# Meeting an Aromatic Strand Edge: A Minibinder on an SH3b Domain

The target is an SH3b domain-containing protein from Winogradskyella sp. J14-2. The site chosen on it mixes three kinds of chemistry. Aromatic and aliphatic side chains offer greasy surface, strands offer backbone groups that want hydrogen-bonding partners, and scattered acidic residues carry negative charge. A binder must cover the first, pair with the second and answer the third, all with one small fold. The structures and outcomes described here are all computed; none has been measured at the bench.

Target sequence: MFNSLLAQQNDNQDCEFKPFEVYINDTDIYSNLRDAPNGDIVFKINNKLSDNSVLTVIGYKNGWFKVNEINGIYYNFTLSDVEVWIHQSIVDTAFTYSTDLLDKPKGKKVVTIPQETTGGFSILDMHCNWIKLKTKDGTGWVPSEKLCGSPVTTCP

Starting binder sequence: GIEVEIENMTPEEEAALREILEEIKEEDGLDDLDIRVEAIAPPREGDDTQVIRVIRKGKGPLKMKVPNLLDHRDEIVELLRDLLN

Predicted starting complex, target first:
Amino acid sequence: MFNSLLAQQNDNQDCEFKPFEVYINDTDIYSNLRDAPNGDIVFKINNKLSDNSVLTVIGYKNGWFKVNEINGIYYNFTLSDVEVWIHQSIVDTAFTYSTDLLDKPKGKKVVTIPQETTGGFSILDMHCNWIKLKTKDGTGWVPSEKLCGSPVTTCP
Amino acid sequence: GIEVEIENMTPEEEAALREILEEIKEEDGLDDLDIRVEAIAPPREGDDTQVIRVIRKGKGPLKMKVPNLLDHRDEIVELLRDLLN
């Protein structure tokens, strides 16, 4: 009886993905958006026009993020009617607040990232709502809820 | 072909868009590309959001909110050129 109320919370077996924001960090002139993980190109983002563009990711598979919205000056797309994916290696994320990086999801603290807004956190892996980041201060896991898509914007 | 649906554009903005699409067809050698443009919602009071839906064969529809077309013509040309090629 006592555990039935706790079992109504999100279960690891159900593996909840919570949407979060990323931004493009790609050295190429064009960043490719594809119709499946490692699929065919649907369209390309011209990085001369992609300043301040933020991508909302709603899924993850084998190093690829599913994108349902791009919010920028020129690239302001609603993608709910088309399947679109971007590779994790060409997007970065950030936080606004001091955050602990953990050695595994729900694990032990490895390092505390300062409160100052910093950007350029590379994304190494993801499991459910946990994301593995590489930062200048260390590598570790955080809940995706701690992330902000751009170091210069206010997170929702 | 490609269908282009537009919302909340003045007649001047719609004419500019049609001119942009024809310029891209000529400059990029896309003479075989049939582009149909249809205004599906008139200008709305108090709403500056212009919408372009590009419906490309085999690639799924893209719904775009664009900045004012007349103020950002060169950037919108480049964006549309990338989508049509």

In the starting model, binder strand 4 lies along the target strand holding N76, F77 and T78. The backbones of binder K63 and K65 hydrogen-bond with those of T78 and N76, while L62 rests on F43 and M64 on F77. Binder R56, on strand 3, reaches the backbone of V42 through its side chain. Helix 2 covers Y74, Y75, L49 and Y30 with H72, E75, L79 and D82, and P67, in the loop before it, also touches Y74.

## The strand pairing at N76 and its surroundings

The K65E variant is predicted to bind the target much less tightly than the starting design, which remains the best design so far. K65 sits mid-strand, its backbone paired with N76 and its side chain against the same residue. With glutamate the model settles on no reliable placement. The reversal of charge is a likely cause.

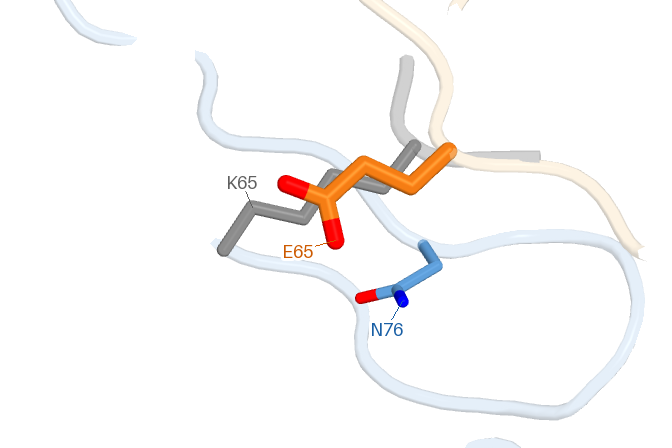
Binder swap K65E beside target N76, with the old side chain in gray, the new one in orange and the target in blue. These views use one predicted model apiece and draw its polar contacts as dashes; the discussion ignores those that don't recur across predictions.

With R56L/D82E present, the binder's hold on the target is expected to loosen greatly, and the starting design is kept. R56 gives the side-chain hydrogen bond to V42's backbone; D82, on helix 2, bonds to and touches Y30. Leucine cannot make R56's polar contact, but the new pose is too uncertain to divide the blame between the swaps.

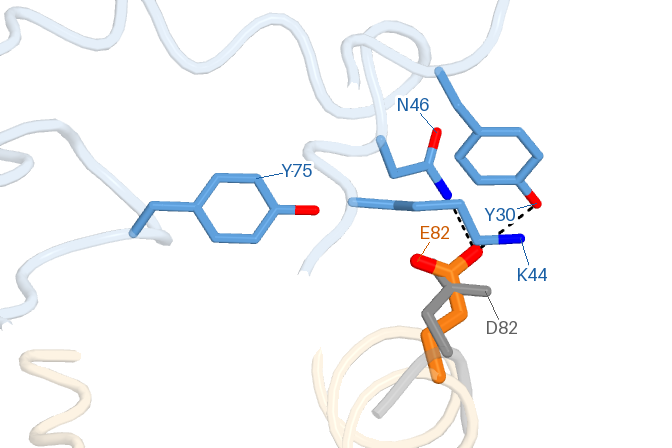
Binder swap D82E near target residues Y30, K44, N46 and Y75.

The bottom line on K65H/E78A is poorer predicted binding, so neither swap is carried forward. H65 keeps both the backbone pairing and the contact with N76. On helix 2, E78 only grazes N46 and L49, and A78 only grazes L49. The listed contacts hardly change, so they do not explain the loss.

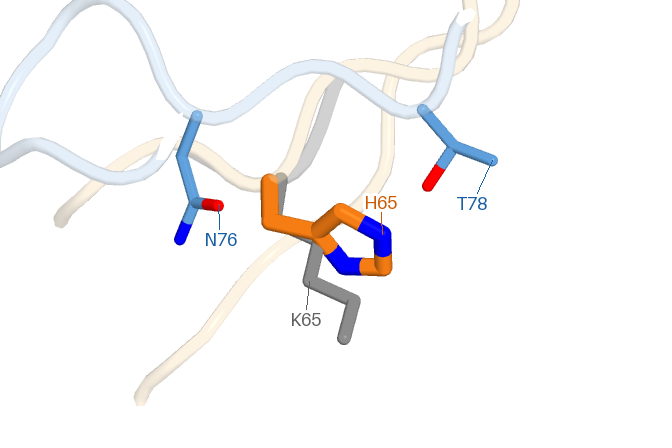
Binder swap K65H beside target N76 and T78.

## The aromatic surface at F77

With R56M/K63Q/M64W introduced, the predicted affinity of the binder for the target rises, and this triple variant becomes the best design so far. M56 loses R56's hydrogen bond and finds no lasting partner. Q63 keeps the backbone pairing with T78. W64 stays against F77, as M64 did, and its side chain adds a hydrogen bond to the backbone of Y74. Elsewhere, P61 now touches D81, and L62 reaches F77 and L79. Tryptophan's large aromatic surface plausibly suits F77, though the three swaps are not separated.

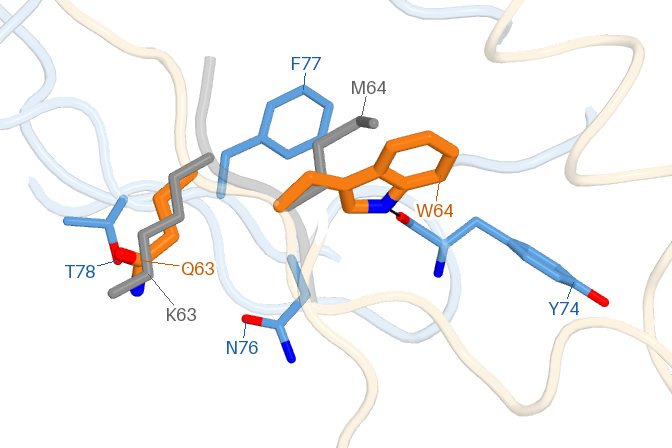
Binder swaps K63Q and M64W near target residues Y74, N76, F77 and T78.

## The helix over L49, Y74 and Y75

The E78Q/L79V variant is modelled as affinity-enhancing, and it becomes the best design so far. E78 had been bonded to N46 and paired in charge with K48; Q78 gives up both and lies against L49. L79 had covered Y74 and Y75, whereas V79 covers only Y75. The H72 hydrogen bond to Y74 also goes, but K59 gains a salt bridge with D35 and L83 gains contact with F77. These gains may outweigh the losses, though the contacts cannot show which swap matters.

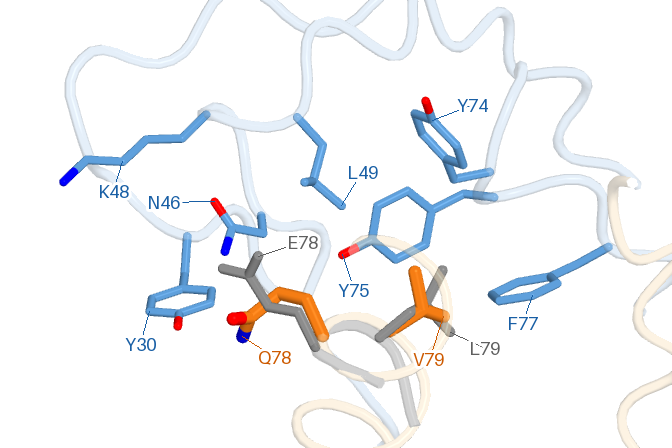
Binder swaps E78Q and L79V near target residues Y30, N46, K48, L49, Y74, Y75 and F77.

The P67S/L83V variant is predicted to bind far less tightly than the best design so far, which is retained. P67 had rested on Y74, and L83, late in helix 2, on F43 and F77. In a shifted pose, S67 only brushes F43 and F77, and V83 holds nothing steadily. Both swaps shrink a nonpolar contact, a reasonable explanation for the loss, but the shift blurs their separate effects.

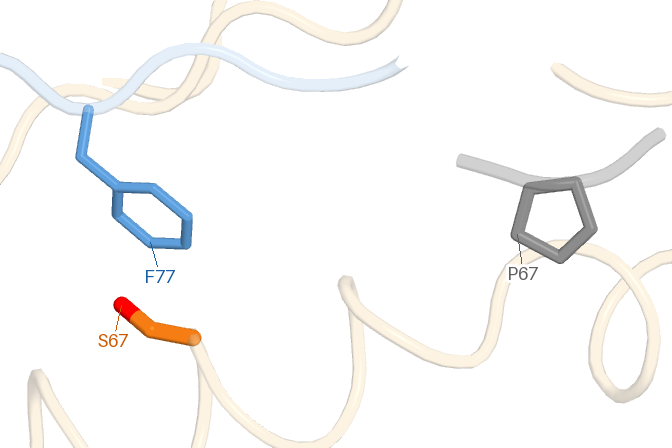
Binder swap P67S near target F77, with the old binder laid onto the new pose.

With W64P/K65E/V79L present, the binder's hold is expected to loosen severely; all three swaps are dropped. W64 had contributed its bond to Y74's backbone and its contact with F77, K65 its pairing with N76, and V79 its contact with Y75. No dependable new pose emerges. Proline, a poor fit for a paired strand, and a reversed charge at position 65 probably both hurt.

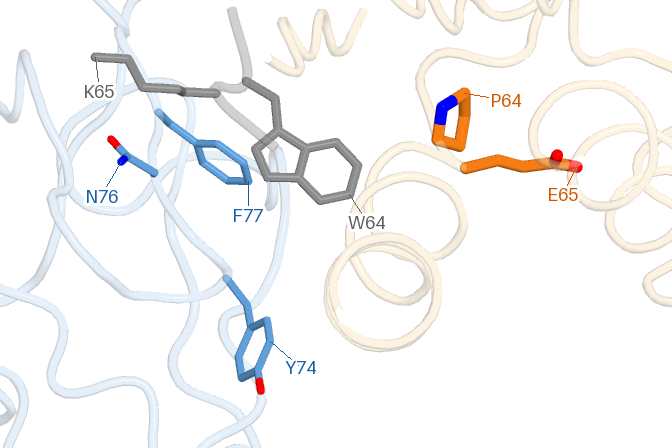
Binder swaps W64P and K65E near target residues Y74, N76 and F77, with the variant laid onto the earlier design's pose.

The bottom line on V79G/L83A is much poorer predicted binding, and the best design so far stands. V79 had covered Y75, and L83 had covered F43 and F77. Glycine and alanine leave little side chain to cover anything, which likely weakens the helix's grip, although the model gives no trustworthy new contacts.

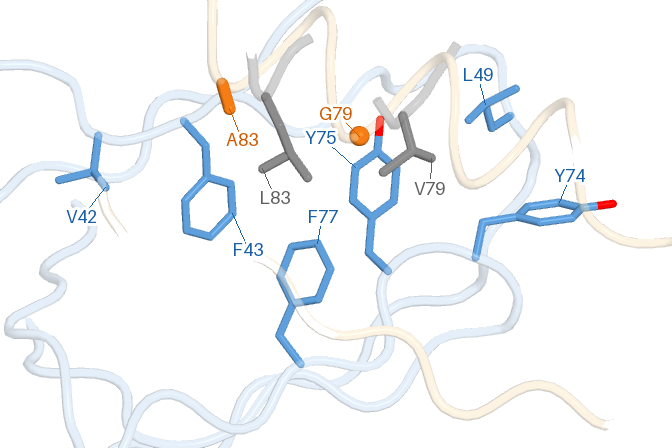
Binder swaps V79G and L83A near target residues V42, F43, L49, Y74, Y75 and F77, with the variant laid onto the earlier design's pose.

With P61I/E75S/V79A introduced, the predicted affinity falls sharply, and the previous best is kept. P61, at the start of strand 4, had touched D81; E75 and V79 on the helix had lain against Y74 and Y75. The smaller side chains at 75 and 79 probably cover less of the tyrosines. The effect of isoleucine at 61 cannot be judged from this combination.

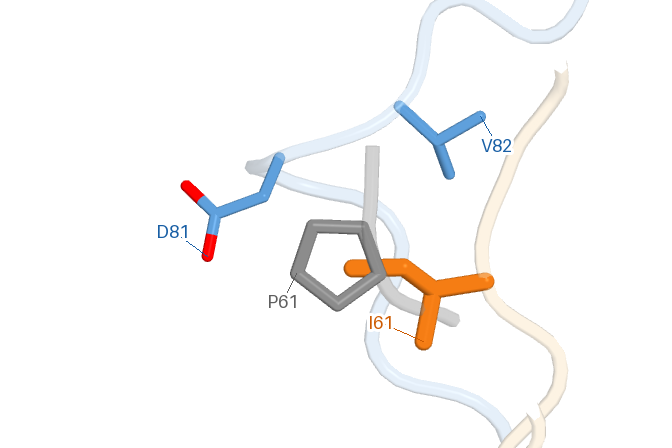
Binder swap P61I near target residues D81 and V82, with the variant laid onto the earlier design's pose.

## The floor formed by V42, F43 and L79

The M56F/L62A variant is modelled as strongly affinity-lowering and is not carried forward. M56 had merely skimmed V42, while L62 had sat among F43, F77 and L79. In a changed pose, neither new residue holds a steady contact. Alanine's small side chain is the likelier weakness, since L62 had far more contact to lose.

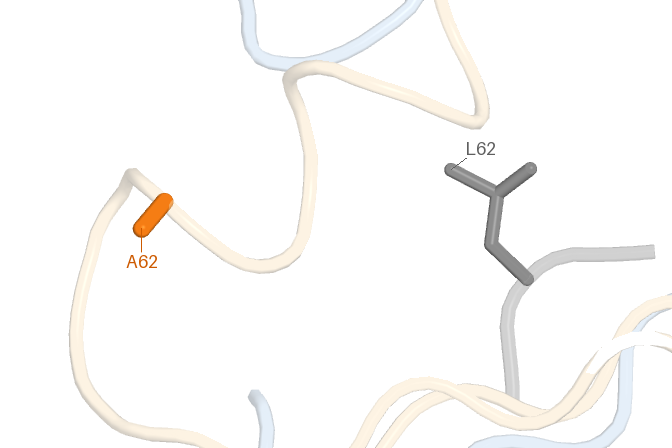
Binder swap L62A, with the old binder laid onto the new pose and no target residue close enough to be drawn.

The M56L/L62V variant is predicted to bind less tightly than the best design so far, which remains in place. V62 still covers F77 and L79 but loses F43; L56 has no lasting contact with V42. H72 regains its hydrogen bond to Y74, evidently without making up the difference. Valine's shorter side chain may explain the missing F43 contact.

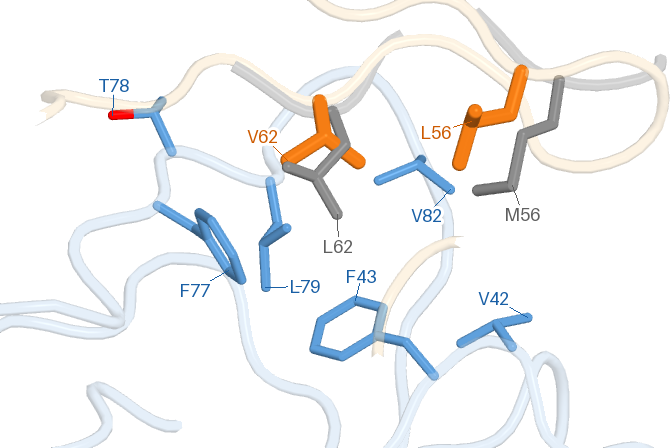
Binder swaps M56L and L62V near target residues V42, F43, F77, T78, L79 and V82.

With K59L/E75M/V79L present, the binder's hold is expected to loosen greatly, and the swaps are set aside. K59 had paired its positive charge with D35 while touching V42; E75 and V79 had covered Y74 and Y75. The new arrangement is unresolved, but leucine cannot replace the charge at 59, a likely part of the loss.

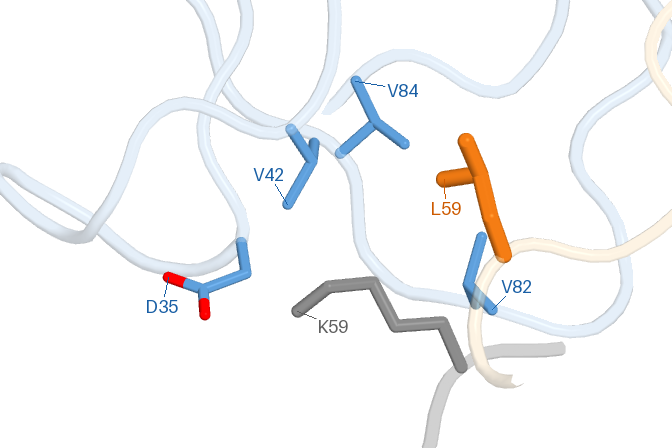
Binder swap K59L near target residues D35, V42, V82 and V84.

## The acidic edge at D35 and D81

The bottom line on P61V, tested alone, is improved predicted binding, and V61 enters the best design so far. P61 had only lain against D81; V61 pairs with it backbone to backbone. M56 also settles more firmly against V42. Proline is generally ill-suited to strand pairing, so its removal probably lets this end of strand 4 join the target better.

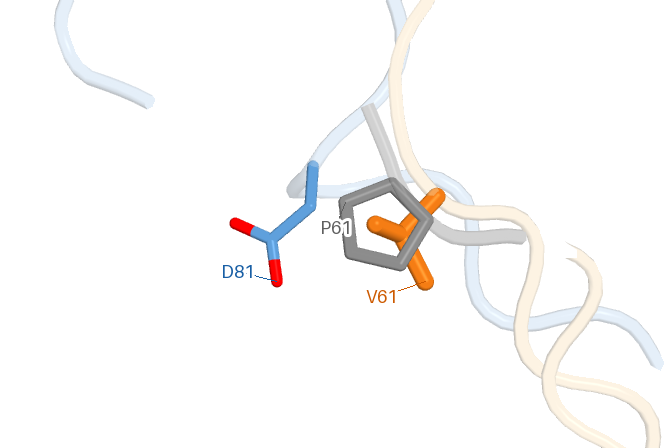
Binder swap P61V beside target D81.

With V61P/Q63L/Q78M introduced, the predicted affinity falls, and the best design so far is unchanged. P61 has no steady contact in place of V61's pairing with D81. L63 touches V82 but loses Q63's backbone pairing with T78, and M78 loses L49. The pose itself moves. Losing two backbone pairings is a plausible cause, with the three swaps left unseparated.

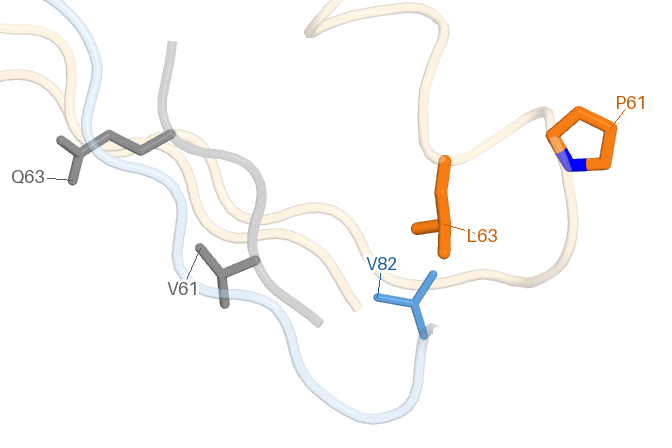
Binder swaps V61P and Q63L near target V82, with the old binder laid onto the new pose.

The V61I/P67Q/V79Y variant is modelled as strongly affinity-lowering, so V61, P67 and V79 all stay. They had served, respectively, D81 through the backbone, Y74 and Y75. No reliable pose shows what replaces those contacts. Tyrosine is much bulkier than valine and may crowd the helix, but the contacts cannot confirm it.

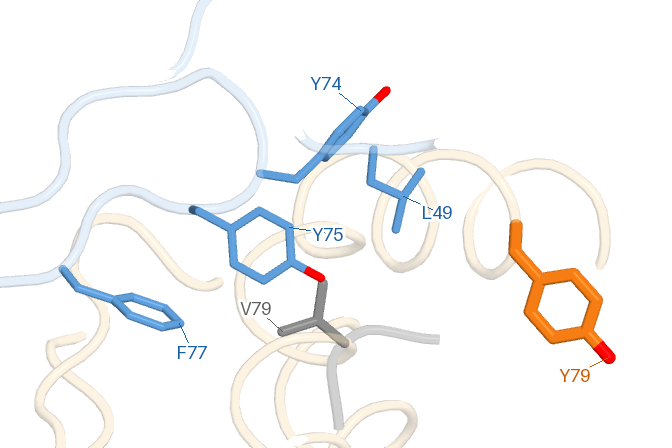
Binder swap V79Y near target residues L49, Y74, Y75 and F77, with the variant laid onto the earlier design's pose.

The K59V variant, a single swap, is predicted to bind far less tightly than the best design so far, which is retained. K59's salt bridge with D35 disappears, and V59 merely skims S80, D81 and V82. V61's pairing with D81 and M56's contact with V42 go too, while H72 regains its bond to Y74. Loss of the positive charge opposite D35 is the probable root.

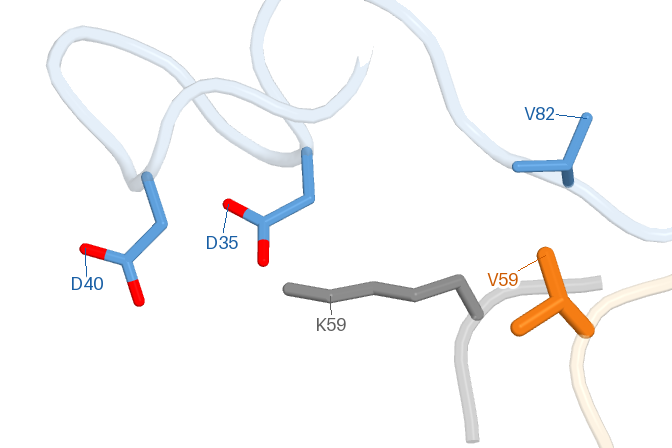
Binder swap K59V near target residues D35, D40 and V82.

## The tyrosine and phenylalanine flanks

With P67F/D82F present, the binder's hold is expected to loosen greatly, and both original residues are kept. P67 had rested on Y74, and D82 had bonded to and touched Y30. Phenylalanine cannot supply D82's polar contact, a likely contribution to the loss, though no confident placement is available for either aromatic.

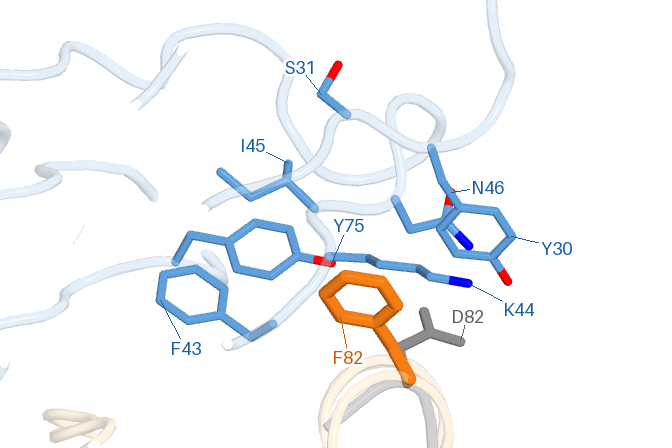
Binder swap D82F near target residues Y30, S31, F43, K44, I45, N46 and Y75, with the variant laid onto the earlier design's pose.

The bottom line on K65L/L83F is much poorer predicted binding, and neither swap is adopted. K65 had paired with and touched N76, and L83 had lain against F43. In a different pose, both replacements lack steady contacts. Leucine removes the charge at 65 and phenylalanine adds bulk at 83; either could contribute.

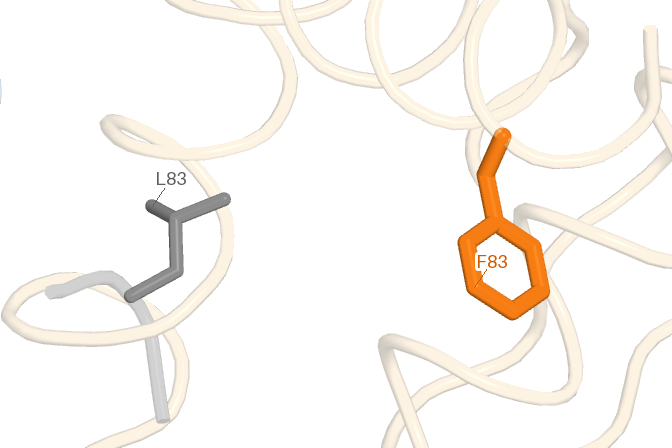
Binder swap L83F, with the old binder laid onto the new pose and no target residue close enough to be drawn.

## The complete interface

The overall best is the P61V design, which also carries R56M, K63Q, M64W, E78Q and L79V. Its predicted affinity is far better than the starting design's, and its modelled interface is confident.

Final binder sequence: GIEVEIENMTPEEEAALREILEEIKEEDGLDDLDIRVEAIAPPREGDDTQVIRVIMKGKGVLQWKVPNLLDHRDEIVQVLRDLLN

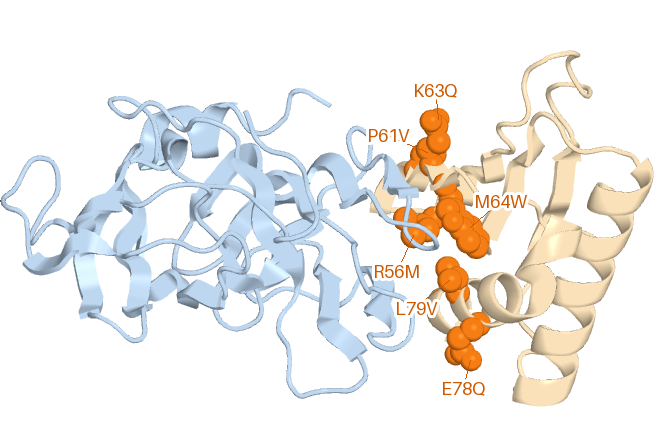
The whole final complex, with the target in pale blue, the binder in pale orange and the side chains that differ from the start as orange spheres.

## What this target wants from a binder

The predictions favor a strand 4 that pairs along its length: V61 with D81, Q63 with T78, K65 with N76. Proline at 61 is best avoided, as the single swap to valine shows. K65 deserves protection: glutamate alone is heavily penalized, and histidine and leucine also fare poorly, though each came with another swap. K59 should keep its positive charge opposite D35; valine alone costs a great deal, and leucine fails in company.

Between these pairings, the greasy surface favors full-sized nonpolar side chains. L62 covers F43, F77 and L79, and both smaller replacements accompany losses. W64 covers F77 and bonds to Y74's backbone, but its benefit was never isolated.

On the helix, the predictions favor V79 against Y75, L83 against F43, E75 against Y74 and L49, and Q78 against L49. At 79, smaller and larger replacements alike appear in losing variants. P67 against Y74 and D82 bonded to Y30 also look worth keeping. Because changes at these helix and loop positions always came in combinations, their individual value remains an inference.